A binder for this site faces a mixed chemical problem. The surface, on a tetratricopeptide repeat protein from Limosilactobacillus reuteri, is mostly helical, with greasy leucines lying among acidic and basic side chains. Covering the oily parts means also accommodating the charges beside them.

The target sequence: MKFLKRAKETSINRTKDDLKLVEKLSVINHPTTEEDKVLDYCLRHYHQGLLYYKQGEWSNAEKQWLKILKKMPNHVGDRLDILCRKQRRYKNEIDMLKAAIIYTKQTPVKEYQDSRSVEYRLEKAKQFYKKHNNEDESLDITF

The starting binder, a nanobody: QVQLQESGGGLVQAGGSLRLSCAASGNTFSIRILGWYRQAPGKEREFVAAINTNGTTAYADSVKGRFTISRDNAKNTVYLQMNSLKPEDTAVYYCASIVGLYWGQGTQVTVSS

Here is the predicted structure of the unmutated complex.
Amino acid sequence: MKFLKRAKETSINRTKDDLKLVEKLSVINHPTTEEDKVLDYCLRHYHQGLLYYKQGEWSNAEKQWLKILKKMPNHVGDRLDILCRKQRRYKNEIDMLKAAIIYTKQTPVKEYQDSRSVEYRLEKAKQFYKKHNNEDESLDITF
Amino acid sequence: QVQLQESGGGLVQAGGSLRLSCAASGNTFSIRILGWYRQAPGKEREFVAAINTNGTTAYADSVKGRFTISRDNAKNTVYLQMNSLKPEDTAVYYCASIVGLYWGQGTQVTVSS
């Protein structure tokens, strides 16, 4: 058995375990604030998306992460940026990052405010798109 | 981004107690769920307990009723009260952030018979 296959299986199993913990520790069974509900919702979709991504189910990963892009634009923007780049969806990468920057400036839950990550990524994505736009496989999606 | 610092490990007799602490820093998402894992010599790292900022907890079956996890959200500090310790609890205990897979450096707990 190759070392990379064993490492990939360990990483997937760890993500499955993390998702189970997130689901078990959700707000369903305890008094909670609206902020708590938002955080637990985001954690579920983040880890479900990560599990799909590690399993190679990129369309399903994207669906999960798009549900929480408005609430966690920096963390999810990083994930969607990587996914778009791997799929040669350079226009989608740029459009998503522009939307994520707007979401960081709107009234997101304050705990998620680190707008500099997606701004840096947008700068790099524009440079890359300029060089590679003839290879673009972007979908007709509004973020 | 996330920093985790454990303390409180040591040597204790079987039947004794220890209290572990973990001071955490990071964004609210990354520290939403904090937990403890442990690794005994020659074994894989295993889950011990976790706690959400909403107060919800989970425990491994092997520690239920003996260990209690708690947290002070104002200090972002998580505690593991370990009672009725057994030699089988001997391990390096790691504080962890569930979201980002961040680990502390670990603290040794040794339970002598």
């Amino acid at each position: 058995m190759k070392f990379l296959k064993r490492a990939k299986e360990t990483s997937i199993n760890r993500t499955k375990d993390d998702l189970k913990l997130v689901e078990k520790l959700s707000v369903i069974n305890h008094p909670t604030t609206e902020e708590d509900k938002v955080l637990d919702y985001c954690l579920r979709h983040y880890h479900q998306g990560l599990l799909y991504y590690k399993q190679g189910e990129w369309s399903n990963a994207e669906k999960q992460w798009l549900k929480i892009l408005k609430k966690m634009p920096n963390h999810v923007g990083d994930r969607l940026d990587i996914l778009c780049r791997k799929q040669r969806r350079y226009k989608n990468e740029i459009d998503m990052l522009k939307a994520a920057i707007i979401y960081t400036k709107q009234t997101p839950v304050k705990e998620y405010q680190d707008s500099r990550s997606v701004e840096y990524r947008l700068e790099k994505a524009k440079q890359f798109y300029k060089k590679h736009n003839n290879e673009d496989e972007s979908l007709d999606i509004t973020f | 981004q996330v920093q985790l610092q454990e303390s409180g490990g040591g040597l204790v007799q079987a039947g004794g107690s220890l209290r572990l602490s973990c001071a955490a820093s990071g964004n609210t998402f990354s520290i939403r769920i904090l937990g403890w894992y442990r690794q005994a010599p020659g074994k894989e790292r295993e889950f011990v307990a976790a706690i959400n900022t909403n107060g919800t907890t989970a425990y491994a079956d092997s520690v239920k009723g003996r260990f209690t996890i708690s947290r002070d959200n104002a200090k972002n500090t998580v505690y593991l009260q370990m009672n009725s310790l057994k030699p089988e609890d001997t391990a390096v205990y790691y504080c962890a952030s569930i979201v980002g897979l961040y680990w502390g450096q670990g603290t040794q707990v040794t339970v002598s018979s």

Residues are numbered sequentially along each chain, not by an antibody scheme. Every structure and effect here is computed, not measured. Each variant makes its swaps in the binder and is compared with the baseline, the best design so far.

## Position 32

Arg32→Asn: keep or toss, binding-wise? Toss; predicted binding worsens. In CDR1, Arg32 lies against the target's Leu39 and Leu43 and forms salt bridges with its Asp36 and Asp40. Asparagine has neither the reach nor the charge for that job, a likely reason the variant finds no reliable pose.

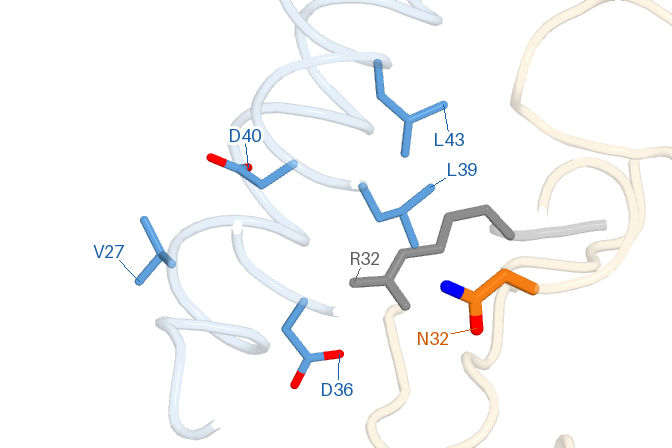
Arg32→Asn near target Asp36, Leu39, Asp40 and Leu43, with the old side chain gray, the new one orange and target residues blue. Each close-up shows one of several predicted models, with close polar atoms joined by dashes; some don't hold up in repeat predictions, and the text doesn't count them.

## Position 54

With Asn54→Tyr, would the binder hold on more firmly? No, it is predicted to hold about as before. This CDR2 asparagine hydrogen-bonds to the target's Asp40 and Leu25 backbone, whereas tyrosine rests on Val27 and bonds to Asp36. The binder shifts, apparently trading old contacts for comparable ones, and the baseline stays.

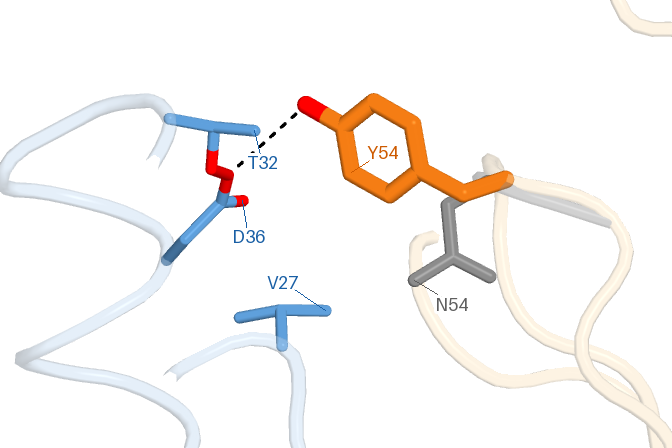
Asn54→Tyr near target Val27 and Asp36, with the old binder laid onto the new pose.

## Position 58

Does Ala58→Arg improve or worsen binding? It is predicted to worsen it sharply. Ala58, in CDR2, nestles against the target's Lys24. The variant has no trustworthy pose, but a long, positive side chain could both crowd and repel that lysine.

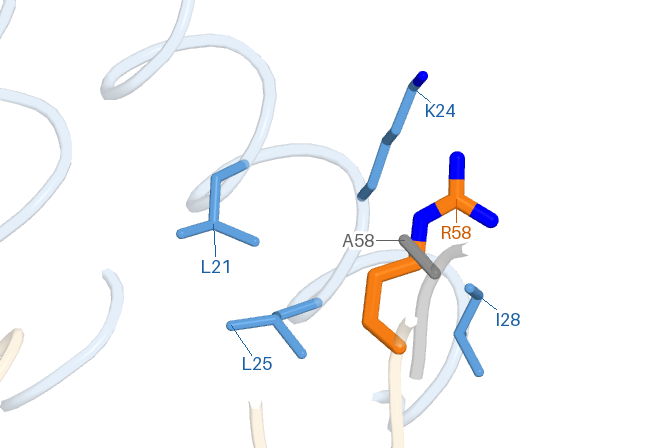
Ala58→Arg beside target Leu21, Lys24 and Leu25.

## Positions 57 and 98

Before Thr57→Leu + Ile98→Tyr goes on the order sheet, does it hurt binding? Yes, predicted binding suffers. Thr57 in CDR2 only grazes the target's Leu25, while Ile98 in CDR3 leans on its Asp18. Both swaps add bulk, but with no dependable pose and both made together, neither can be singled out.

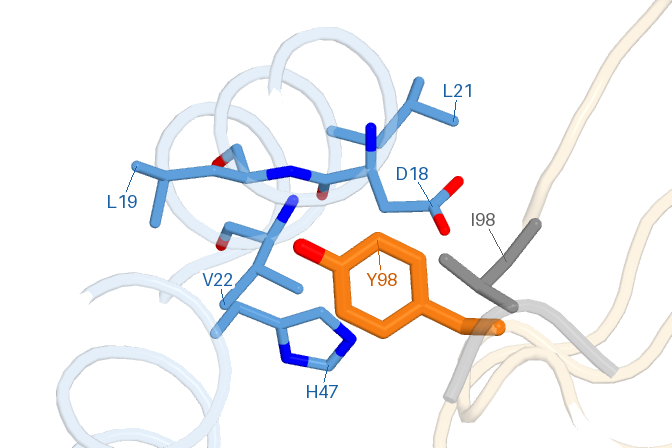
Ile98→Tyr near target Asp18, Leu21 and His47, with the variant laid onto the earlier pose.

## Positions 29 and 58

Say we engineer in Phe29→Arg + Ala58→Asp: gain, loss or no real change? A large predicted loss, with no convincing pose. Phe29 in CDR1 sits among the target's Leu43, Tyr46, Met72, His75 and Tyr112, a largely hydrophobic and aromatic setting that should suit arginine poorly. Aspartate at 58 might pair with the target's Lys24, but any benefit is invisible here.

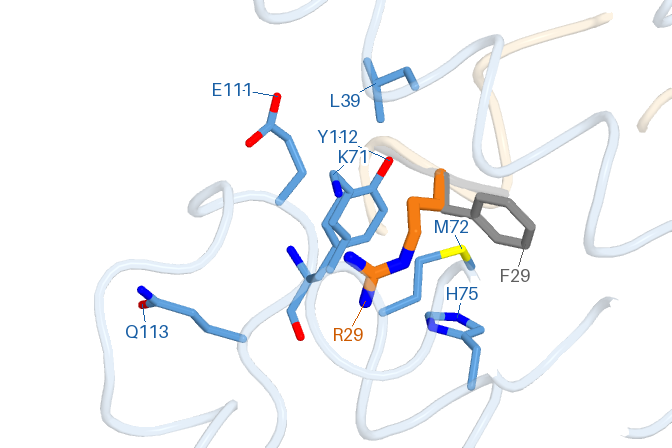
Phe29→Arg near target Met72, His75 and Tyr112, with the variant laid onto the earlier pose.

## Position 101

Is Leu101→Val affinity-enhancing, affinity-reducing or neutral? Neutral, as modelled. Both side chains rest against the target's Arg14, so this CDR3 contact seems not to need leucine's extra length. The baseline keeps leucine.

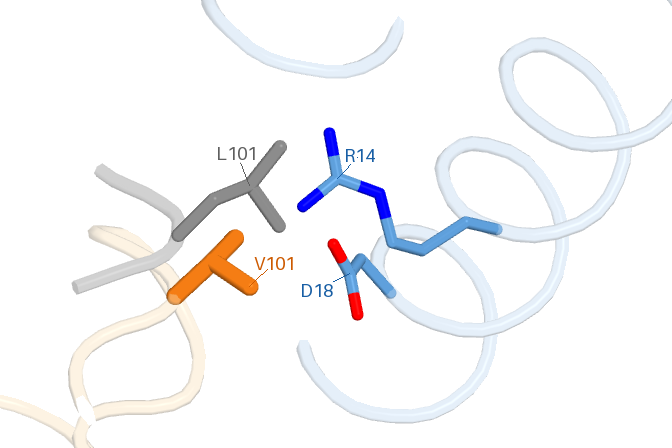
Leu101→Val beside target Arg14 and Asp18.

## Positions 29 and 50

Phe29→Asn + Ala50→Thr: keep or toss? Toss; computed binding worsens, and the pose becomes uncertain. Ala50 in CDR2 only brushes the target's Leu25, whereas Phe29 is surrounded by target side chains. Losing the ring is the likelier cause, though neither Phe29 swap is tested alone.

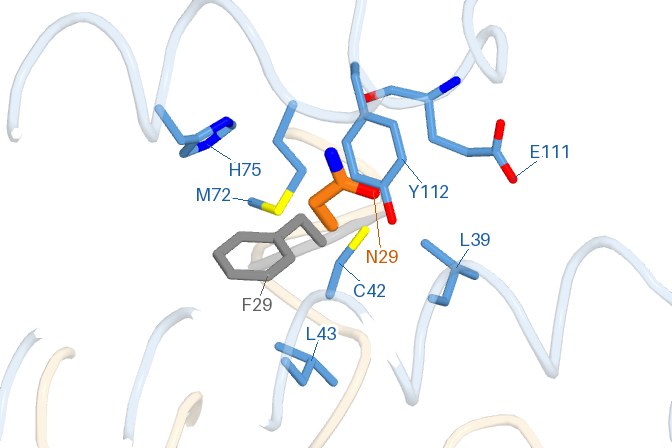
Phe29→Asn near target Leu43, Met72 and Tyr112, with the variant laid onto the earlier pose.

## Positions 54 and 98

Would Asn54→Leu + Ile98→Leu give a firmer hold? No, the predicted hold is about the same. Leu54 gives up asparagine's hydrogen bonds and just skims the target's Val27. As the binder shifts, Leu98 meets the target's Leu39 and Leu43 instead of Asp18. The new hydrophobic packing may offset the losses, and the baseline stands.

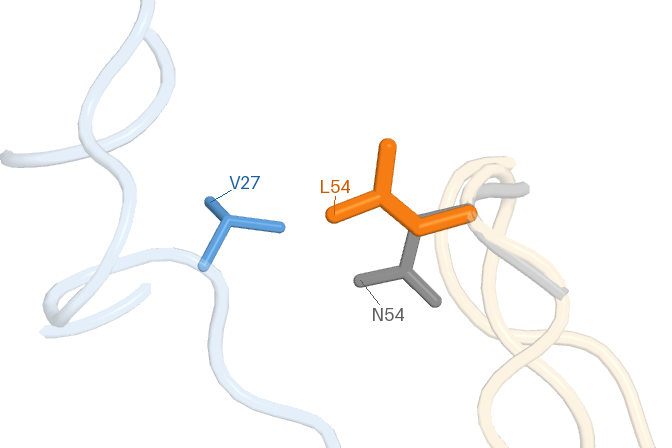
Asn54→Leu near target Val27, with the old binder laid onto the new pose.

## Position 57

Does Thr57→Ser help or harm binding? It is predicted to harm it. Serine lacks threonine's methyl group, but both make only glancing contact with the target's Leu25, so the contacts do not explain the drop.

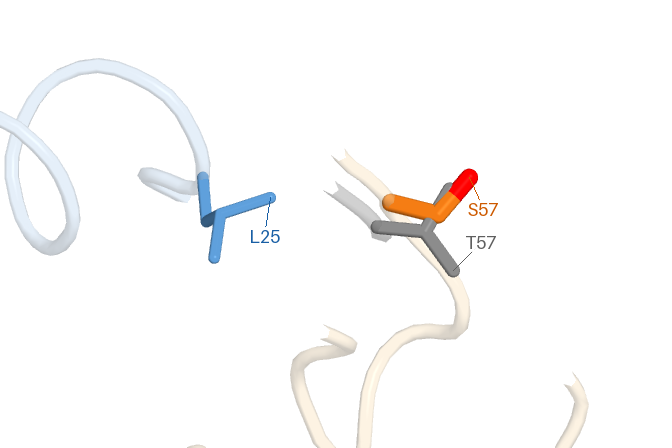
Thr57→Ser beside target Leu25.

## Position 27

Before we order Asn27→Asp, does it hurt binding? No, it is predicted to help, and it becomes the baseline. Asn27 in CDR1 hydrogen-bonds to the target's His75, while aspartate settles against Glu111 and Tyr112. Elsewhere, the binder's Tyr37 gains a hydrogen bond to the target's Asp18, and its Asn52 loses one to Asp40. The benefit is hard to explain, since the new negative charge lies near a glutamate.

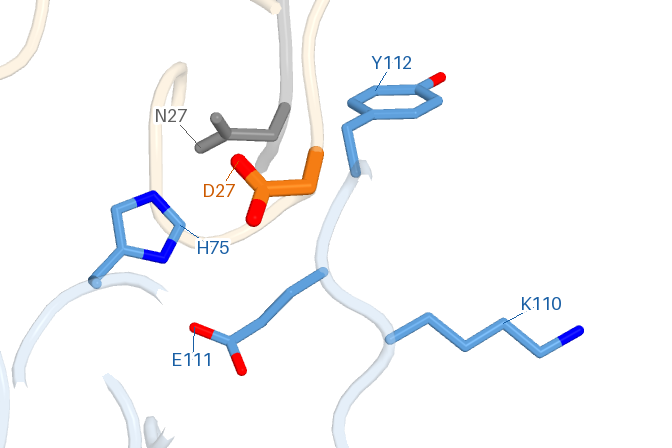
Asn27→Asp among target His75, Glu111 and Tyr112.

## Positions 53 and 56

Suppose we build Thr53→Ser + Thr56→Arg into CDR2: gain, loss or no change? A predicted gain, and both swaps are carried forward. Thr53 hardly reaches the target's Asp36, and serine makes no lasting contact. Thr56 touches the target's Leu25 and bonds to His30, whereas arginine stretches across Leu25 and Val27 and bonds to the Lys24 backbone. Its long stem and hydrogen-bonding tip plausibly suit this stretch, but the credit belongs to the pair.

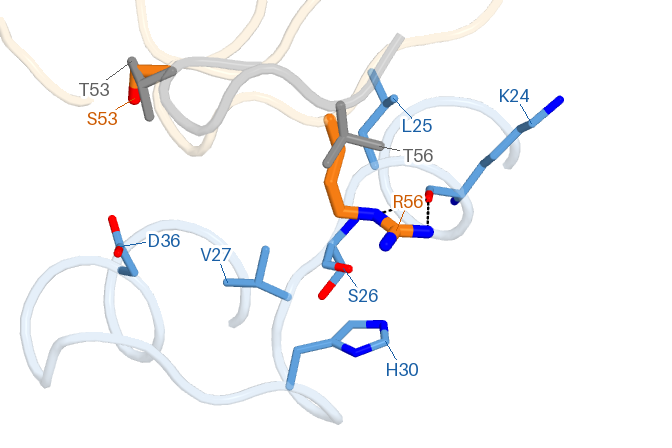
Thr56→Arg + Thr53→Ser near target Lys24, Leu25, Val27, His30 and Asp36.

## Position 28

How should we classify Thr28→Ile? As affinity-enhancing in the prediction, making it the new baseline. This CDR1 threonine touches the target's Leu39, and isoleucine keeps that contact while extending to Glu35. It probably helps by retaining the branched shape while offering more hydrocarbon to the leucine and the glutamate's stem.

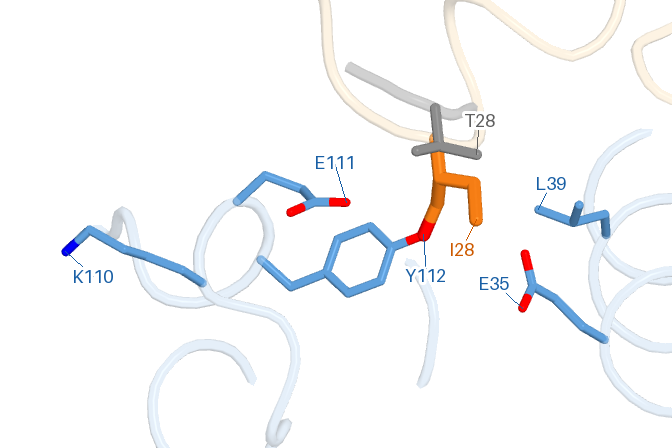
Thr28→Ile beside target Glu35 and Leu39.

## Position 27 again

Asp27→Pro: keep or toss? Toss; predicted binding falls steeply. In the current baseline, Asp27 hydrogen-bonds to the target's His75 as well as lying against Glu111 and Tyr112. Proline retains only a faint touch on Glu111. It cannot make that side-chain bond, and its rigid ring may also distort the loop.

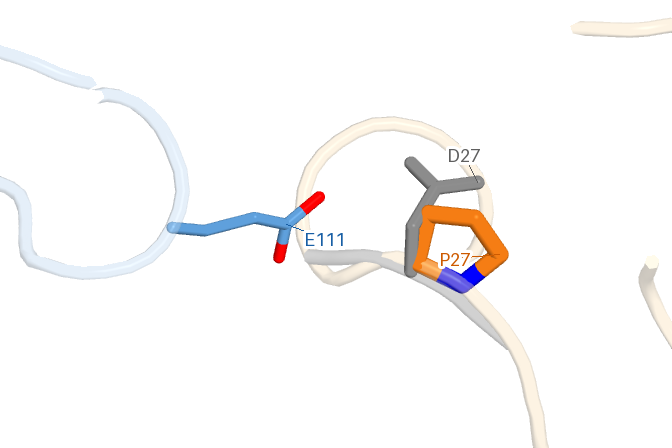
Asp27→Pro near target Glu111, with the old binder laid onto the new pose.

## Position 32 again

With Arg32→Ile, would the binder grip more firmly? No, the modelled grip is much weaker. Isoleucine still contacts the target's Leu39 and Leu43, but the salt bridges to Asp36 and Asp40 vanish. Together with the asparagine variant, this suggests that the position needs a positive charge reaching those acids.

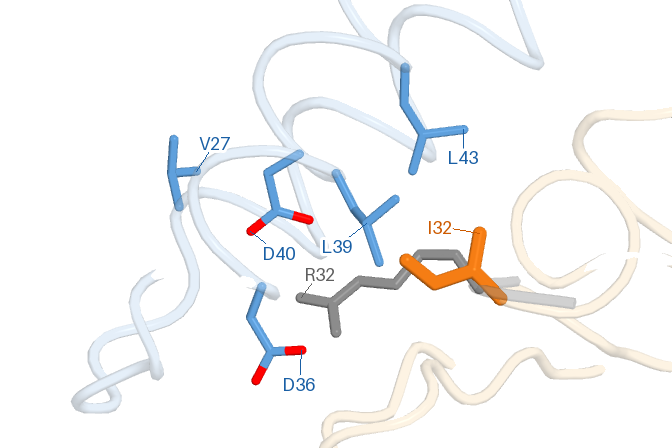
Arg32→Ile near target Asp36, Leu39, Asp40 and Leu43.

## Position 30

Does Ser30→Tyr improve or worsen binding? It worsens predicted binding greatly. Ser30 in CDR1 hydrogen-bonds to the target's His75, while tyrosine merely presses against it. The binder's Arg56 and Ile98 also lose hydrogen bonds, to the target's His30 and His47, so the bulky ring may disturb how the whole binder sits.

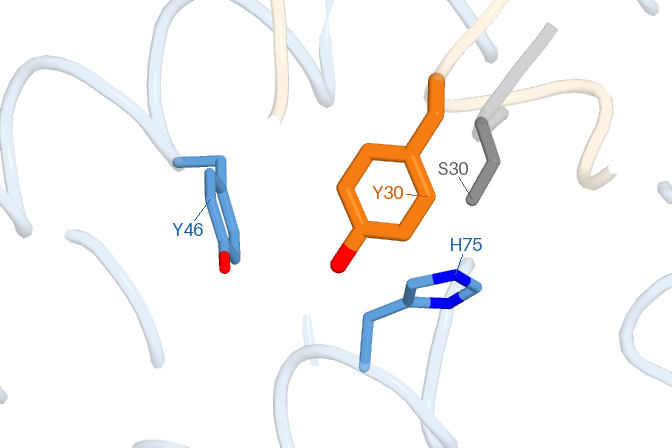
Ser30→Tyr beside target Tyr46 and His75.

## Position 28 again

Would ordering Ile28→Trp hurt binding? Yes, it is expected to suffer. Tryptophan keeps isoleucine's contacts with the target's Glu35 and Leu39, adds Val109 and Tyr112, and hydrogen-bonds to Glu35 and, through the backbone, Glu111. Those extra contacts do not account for a decline. One clue is that the binder's Ile98 loses its backbone bond to the target's His47, perhaps to make room for the ring.

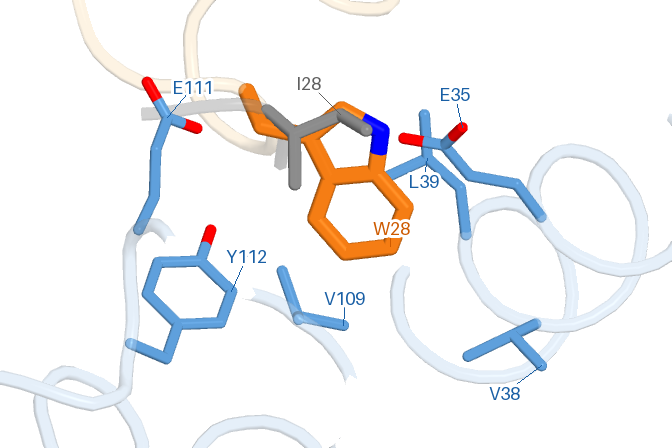
Ile28→Trp among target Glu35, Leu39, Val109, Glu111 and Tyr112.

## Positions 52 and 56

Say we put Asn52→Arg + Arg56→Tyr into CDR2: gain, loss or no change? A heavy predicted loss. Arg52 forms salt bridges with the target's Asp36 and Asp40, but gives up asparagine's bond to the Leu25 backbone. Arg56, which in this baseline covers the target's Leu25 and Val27 and bonds to His30 and the Ser26 backbone, becomes a tyrosine that scarcely reaches His30. The binder shifts, and the new charge pairs apparently cannot repay what is lost.

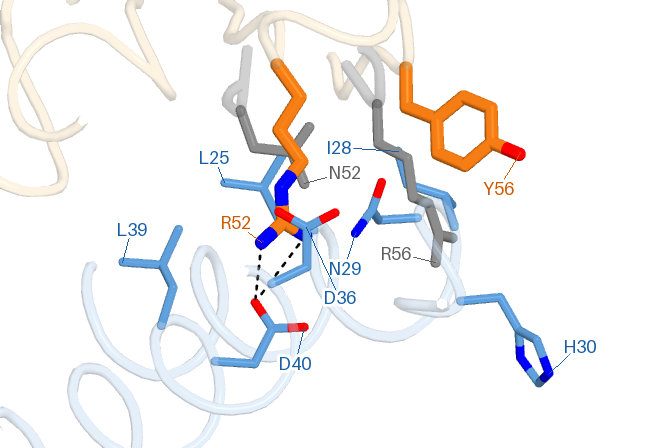
Arg56→Tyr + Asn52→Arg near target Leu25, His30, Asp36 and Asp40.

## What this target wants

The best design carries Asn27→Asp + Thr28→Ile + Thr53→Ser + Thr56→Arg. Its interface is confidently modelled, and it is predicted to bind far better than the starting nanobody.

The final sequence: QVQLQESGGGLVQAGGSLRLSCAASGDIFSIRILGWYRQAPGKEREFVAAINSNGRTAYADSVKGRFTISRDNAKNTVYLQMNSLKPEDTAVYYCASIVGLYWGQGTQVTVSS

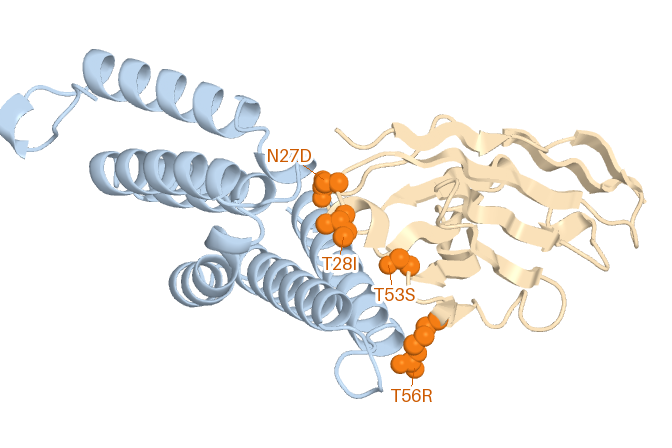
The whole final complex, with the target pale blue, the binder pale orange and side chains that differ from the start as orange spheres.

The predictions favor an interface built around CDR1. The binder's position 32 wants arginine, spanning the target's Leu39 and Leu43 to pair with Asp36 and Asp40. Phenylalanine is favored at 29, against the target's Leu43, Met72 and Tyr112, though that evidence comes from paired swaps. Position 28 prefers a medium-sized hydrophobe, and compact polar residues, Asp27 and Ser30, suit the target's His75.

In CDR2, the predictions favor Asn52 and Arg56 along the target's Leu25 to His30 stretch, with Ser53 arriving alongside the arginine. They also favor keeping Thr57 and a small Ala58. Positions 54 and 101 look more forgiving.

They argue against removing the charge at 32, polar replacements at 29, proline at 27, bulky rings at 28 or 30, and arginine at 58. Extra contacts are no guarantee here: variants that add them while disturbing established ones can still be predicted to bind worse.